Q: What is the target, and what are the starting sequences?

A: It is the nucleoid-associated protein KDB45_05370 from Mycobacteriaceae, possibly just one domain of it.

Target: MQPGTPPGDPGHLGTFGQQVPPQGIQDLQAALAKAAQMQQALVEAQRKIAETEATGQAGGGLVQATLNGNGQVVSVRIDPQVVDPNDVETLQDLVVGALQDAAQNMRETVKAILGPVAAASGRPLPES

Starting nanobody, numbered sequentially along its chain: EVQLVESGGGLVQPGGSLRLSCAASGYTSSLKQMGWYRQAPGKGREFVAAIFRSDLTVYADSVKGRFTISRDNSKNTVYLQMNSLRAEDTAVYYCAAGSTFSSRYDYWGQGTQVTVSS

The predicted pose of the binder on its target:
Amino acid sequence: MQPGTPPGDPGHLGTFGQQVPPQGIQDLQAALAKAAQMQQALVEAQRKIAETEATGQAGGGLVQATLNGNGQVVSVRIDPQVVDPNDVETLQDLVVGALQDAAQNMRETVKAILGPVAAASGRPLPES
Amino acid sequence: EVQLVESGGGLVQPGGSLRLSCAASGYTSSLKQMGWYRQAPGKGREFVAAIFRSDLTVYADSVKGRFTISRDNSKNTVYLQMNSLRAEDTAVYYCAAGSTFSSRYDYWGQGTQVTVSS
């Protein structure tokens, strides 16, 4: 096993005179600053997503479902107008429809939150 | 592909009645629901009524008891009978249809104007 860490650069231990950094060091500092900016933008976007809820609807809004930014089902609200003991299958389909609409709304909200981050990095938004 | 064509809109006095029709054509066997939405000037689109393939009908609270949605499957046509019309019912009425049960409808008509005015 080789010793892996000789001091290659002067440390930031505070005793050296000021110098114009070599060109390679300036390029590295610029790359690190850009990476930090991108990391900060991503952390902010992740925080916004975690704080987000999305509601979906079916049956003209008489069935509603709410998801959070973690993909968990937070609530389902059902108006008695859509409840018919002789047609449970339509109610089940309405609940699924509301959940699917909520998932789509969440996907759209996430894309909107990530749009500024992708623009700042020069990368396109994810497709799905 | 499904096309929806609304008809039956017009000018009517408060307390009057109108019957809207929505004729569906194309691949209508895939439809799970059809319904009506309306949009007054400067407002968002508002749910009015829907009918599902099971014949279950649902209504917005603002129209319940005054409006009736029905279907004639032999003509692929959905109707909205509007009674006891009020000034606030003035809007463009849109027929909508979906191949799922979500309120994210796949097909929309061009709309028909309903005006309730003295």

All structures and outcomes here are computed predictions, not laboratory measurements.

Q: Where is the site?

A: It spans the target's strand residues Gln57, Ala58 and Leu62, the Gly59 to Gly61 loop, and a mostly helical stretch from Gln81 to Glu108. The nanobody approaches mainly through CDR2 and CDR3.

Q: What happens if the binder's Leu56 goes to Val and Arg104 to Glu?

A: The variant is predicted to diminish binding sharply, with no reliable pose. Leu56, in CDR2, rests on the target's Val82 and Thr90. Arg104, in CDR3, forms salt bridges with its Asp101 and Glu108, contacts Gln104 and hydrogen-bonds to Asn105. Glutamate would plausibly repel those acids, though neither mutation is tested alone.

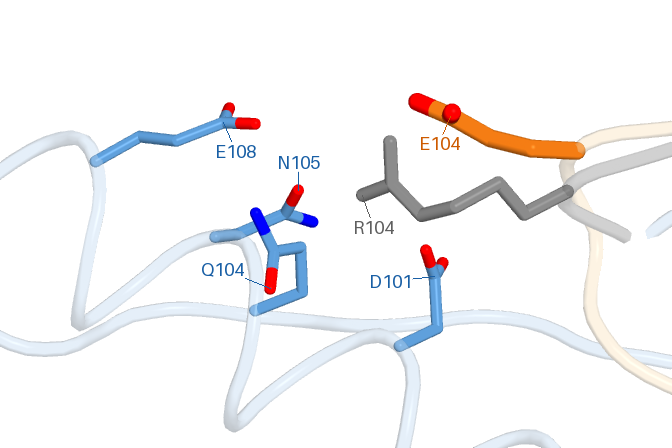
Arg104 to Glu near the target's Asp101, Gln104, Asn105 and Glu108, with the old side chain gray, the new one orange and target residues blue. Each close-up shows one of several predicted models, with close polar atoms joined by dashes; the discussion ignores those that don't recur across predictions.

Q: And Leu56 to Gln?

A: This is expected to help, and the variant becomes the parent sequence. Leucine's packing gives way to glancing contact with the target's Gln81, Val82, Asp87 and Thr90. Glutamine may suit these largely polar surroundings, but the contacts don't explain the gain.

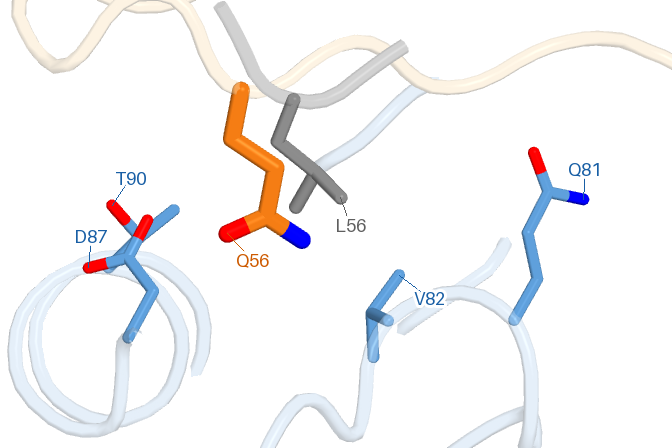
Leu56 to Gln beside the target's Gln81, Val82, Asp87 and Thr90.

Q: What about Phe101 to Glu with Arg104 to His?

A: Together they are predicted to be strongly deleterious, leaving no dependable pose. The binder's Phe101, in CDR3, lies against the target's Asp93 and Leu94. Glutamate would put like charges together there, while the shorter, mostly neutral histidine probably cannot replace arginine's salt bridges.

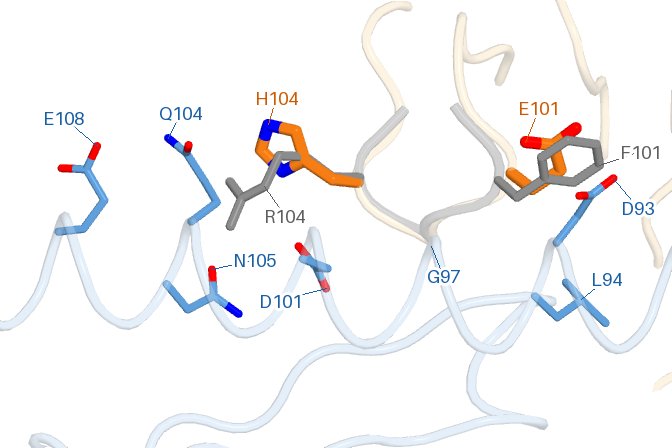
Phe101 to Glu and Arg104 to His, with the target's Asp93, Leu94, Asp101 and Glu108.

Q: How does Phe52 to Leu fare?

A: It underperforms in silico. The CDR2 ring covers the target's Gly59, Thr90 and Leu94, whereas leucine keeps only Leu94. Hydrogen bonds also vanish from the binder's Ser54 to the target's Asp87 and Thr90, and from its Tyr59 backbone to Gln81, suggesting that the ring helps seat the loop.

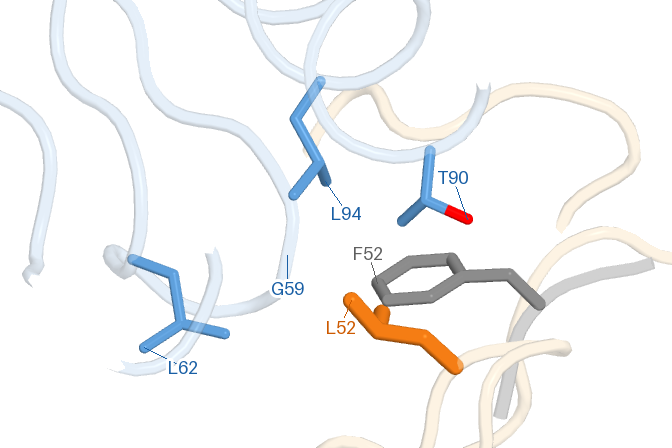
Phe52 to Leu among the target's Gly59, Leu62, Thr90 and Leu94.

Q: Suppose Gln56 goes to Met and Phe101 to Lys?

A: That is expected to hurt. Methionine restores packing on the target's Val82 and Thr90, while lysine trades the Leu94 contact for a salt bridge with Asp93. The binder's Ser102, Ser103 and Arg104 each lose a contact too, so CDR3 may sit less snugly.

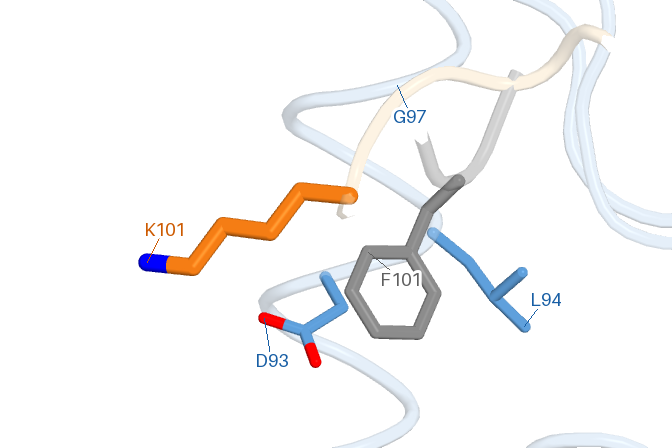
Phe101 to Lys near the target's Asp93, Leu94 and Gly97.

Q: What of Ser29 to Phe with Ser103 to Asp?

A: The pair is predicted to boost binding, and both enter the parent sequence. Position 29, in CDR1, has no lasting target contact either way. In CDR3, Asp103 keeps serine's packing and backbone pairing with the target's Gln57, adds packing on Ala58 and Gly60, and shifts its hydrogen bonds from the backbone of Ala58, Gly59 and Gly60 to that of Gly59, Gly60 and Gly61. A carboxylate suits a glycine loop's exposed amides, although Phe29 could contribute indirectly.

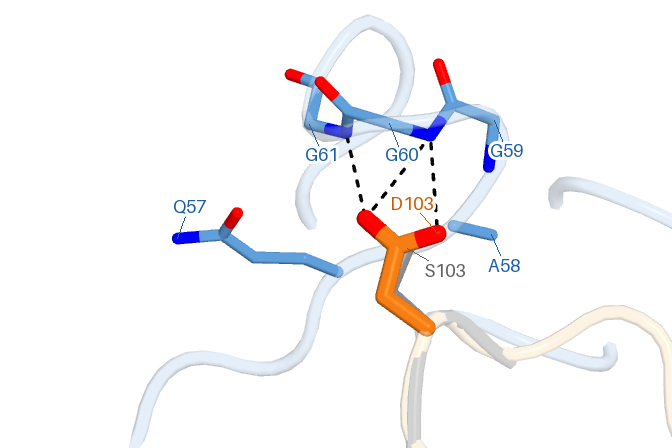
Ser103 to Asp against the target's Gln57, Ala58, Gly59, Gly60 and Gly61.

Q: And Phe101 to Lys alone?

A: It is predicted to be deleterious. Lysine again bridges to the target's Asp93 and abandons Leu94. Despite added packing elsewhere, the binder's Ser54 loses its hydrogen bonds, and Gln56 loses one it makes in this parent sequence to the target's Val82 backbone. Charge pairing seems a poor substitute for hydrophobic contact here.

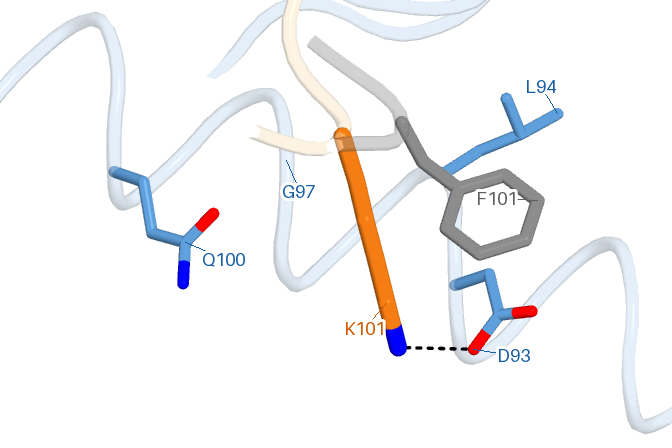
Phe101 to Lys with the target's Asp93, Leu94, Gly97 and Gln100.

Q: What do Arg53 to Asn and Phe101 to Leu do?

A: This variant outperforms in silico and becomes the parent sequence. Position 53, in CDR2, makes no consistent target contact before or after. Leu101 retains the target's Asp93 and Leu94, so an aromatic ring appears unnecessary. The binder's Lys32 gains a salt bridge to Asp93, Phe52 gains packing on Gly59, and Lys64 hydrogen-bonds to Gln81, while the Gln56 and Tyr59 hydrogen bonds disappear. Neither mutation can be credited separately.

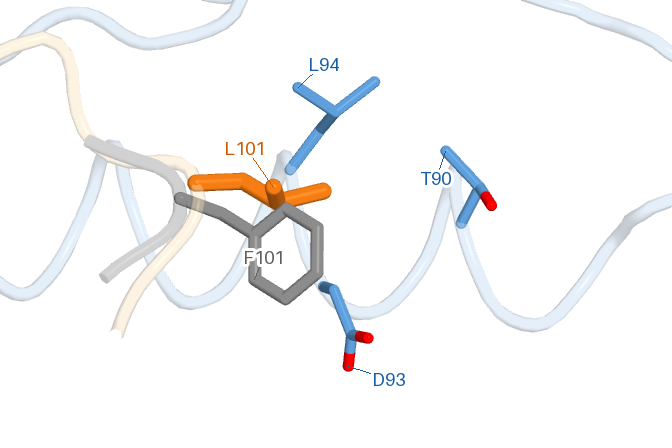
Phe101 to Leu beside the target's Thr90, Asp93 and Leu94.

Q: How about Ser102 to Met with Asp103 to Thr?

A: They are expected to hurt badly, and no convincing pose emerges. The binder's Ser102 sits against Gly97 on the target helix, where methionine may not fit. Threonine also removes the carboxylate facing the glycine loop.

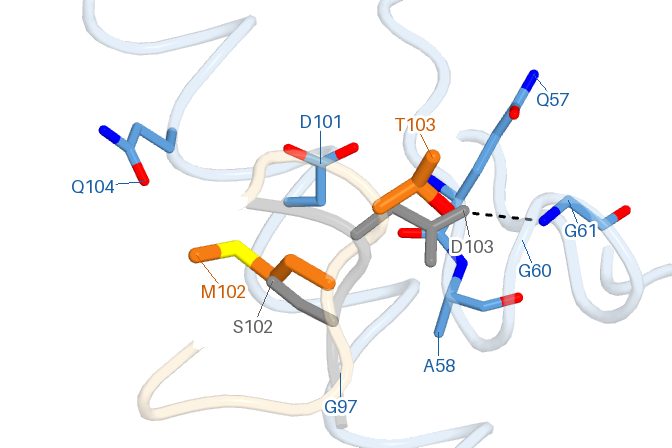
Ser102 to Met and Asp103 to Thr near the target's Gln57, Gly60, Gly61 and Gly97.

Q: And Ser102 to Thr?

A: It is predicted to diminish binding greatly. Threonine still meets the target's Gly97, but the Lys32 salt bridge, the Lys64 hydrogen bond and Val58's packing on the target's Gly59 go, while the Gln56 and Tyr59 hydrogen bonds return. The extra methyl may shift the binder in a tight space, though the contacts hardly explain so large a drop.

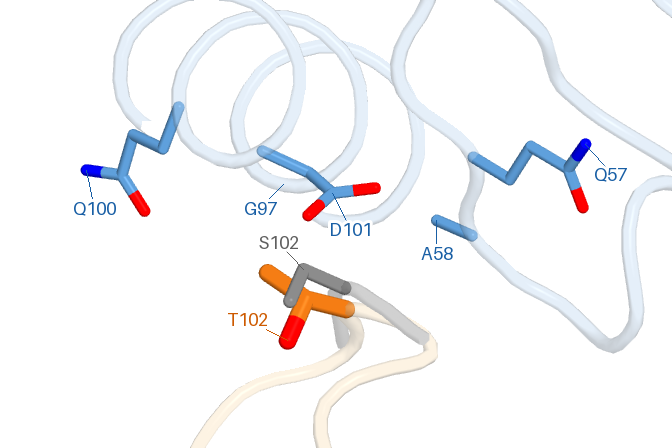
Ser102 to Thr with the target's Gln57, Ala58, Gly97 and Asp101.

Q: What follows from Asp103 to Gln and Arg104 to Tyr?

A: The variant underperforms severely in silico, without a trustworthy pose. Both charges disappear, one facing the target's glycine loop and the other its Asp101 and Glu108. Either loss might be responsible.

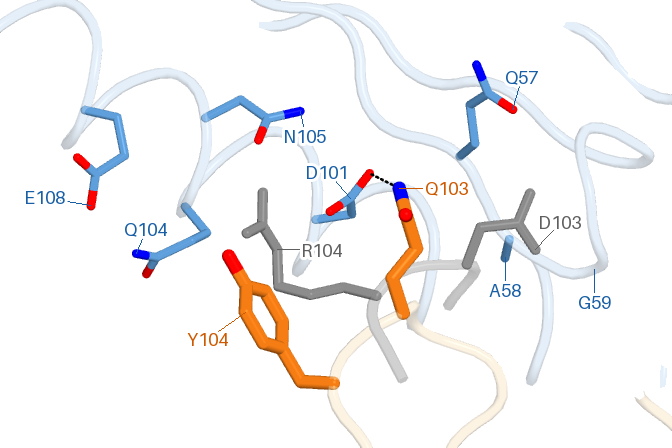
Asp103 to Gln and Arg104 to Tyr near the target's Gln57, Gly59, Asp101 and Glu108.

Q: What about Ser54 to Gly with Ser102 to Arg?

A: These are predicted to be highly deleterious, and the pose becomes uncertain. Glycine lacks the hydroxyl that can hydrogen-bond to the target's Asp87 and Thr90, and arginine is probably too bulky opposite Gly97.

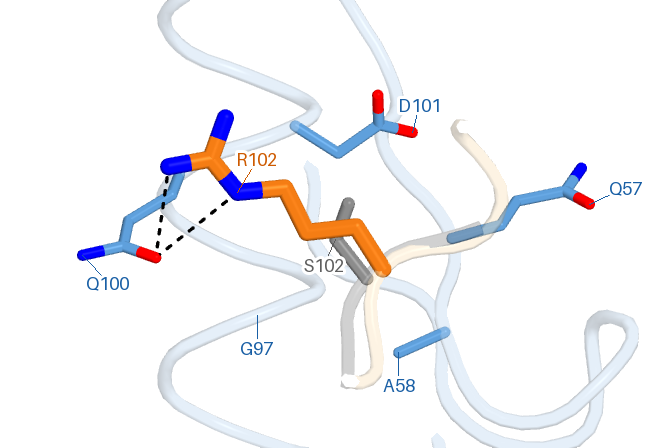
Ser102 to Arg near the target's Gln57, Gly97, Gln100 and Asp101.

Q: And Phe52 to Trp with Ser102 to Ile?

A: They are expected to hurt a great deal, with no credible pose. Tryptophan may overfill the space by the target's Gly59, Thr90 and Leu94. However, isoleucine branches like threonine, so crowding at Gly97 could be enough.

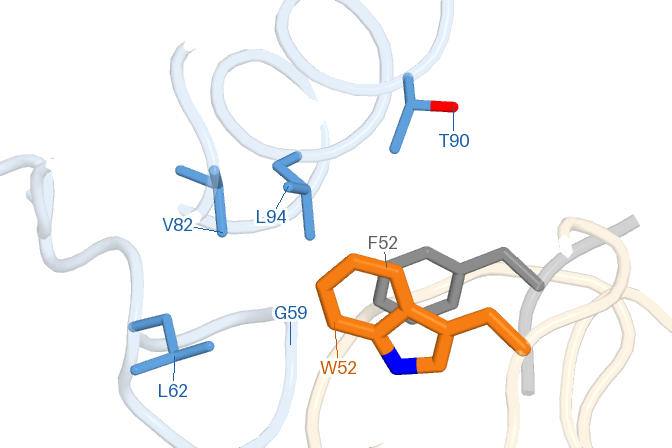
Phe52 to Trp among the target's Gly59, Leu62, Thr90 and Leu94.

Q: How does Ser102 to Gly do?

A: It is predicted to diminish binding, though less than threonine. Glycine only grazes the target's Gln57, Ala58, Gly97 and Ala98, and the binder's Phe52 loses its contact with Gly59. Serine seems to fill this space without crowding it.

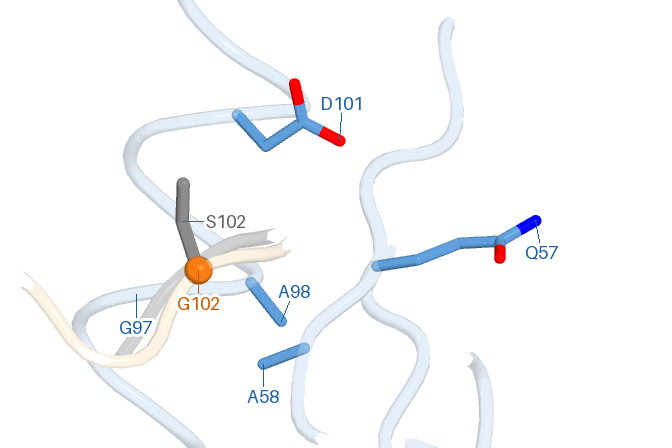
Ser102 to Gly beside the target's Gln57, Ala58, Gly97 and Ala98.

Q: What happens with Phe52 to Leu and Asp103 to Ala?

A: The combination underperforms in silico. Leucine merely brushes the target's Gly59, Leu62 and Leu94. Alanine keeps the packing and backbone pairing with Gln57 but loses the glycine-loop hydrogen bonds. The binder's Ser54 also loses its bond to Thr90, and Lys64 its bond to Gln81. Since Leu52 underperforms alone, alanine's share is unclear.

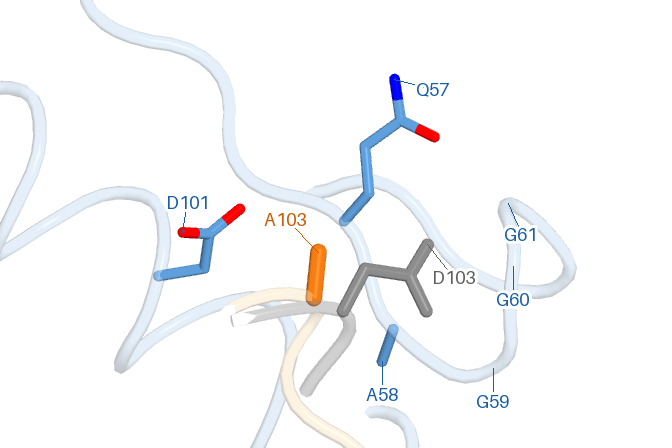
Asp103 to Ala against the target's Gln57, Ala58, Gly59, Gly60 and Gly61.

Q: Which design is best overall?

A: The one carrying Ser29 to Phe, Arg53 to Asn, Leu56 to Gln, Phe101 to Leu and Ser103 to Asp. It far outperforms the start in silico, with moderate confidence in its predicted interface.

Final sequence: EVQLVESGGGLVQPGGSLRLSCAASGYTFSLKQMGWYRQAPGKGREFVAAIFNSDQTVYADSVKGRFTISRDNSKNTVYLQMNSLRAEDTAVYYCAAGSTLSDRYDYWGQGTQVTVSS

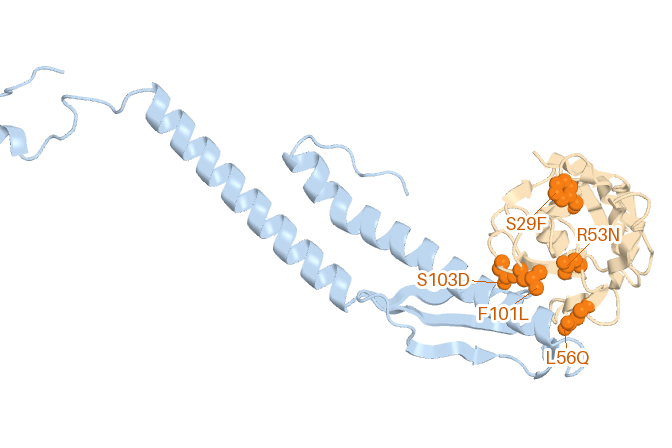
The final complex, with the target pale blue, the binder pale orange and side chains that differ from the start as orange spheres.

Q: What does this target want from a binder?

A: In CDR3, the predictions favor hydrophobic Leu101 on the target's Leu94, small Ser102 against Gly97, Asp103 at the glycine loop, and positive Arg104 facing Asp101 and Glu108. In CDR2 they favor aromatic Phe52, Ser54's hydroxyl near the target's Asp87 and Thr90, and glutamine over leucine at 56. The binder's Lys32, Phe47, Val58 and Lys64 add supporting contacts.

They disfavor leucine at 52, lysine at 101, and either enlarging or removing the side chain at 102. Replacing Ser54, Asp103 or Arg104 also looks risky, although that evidence comes only from paired mutations.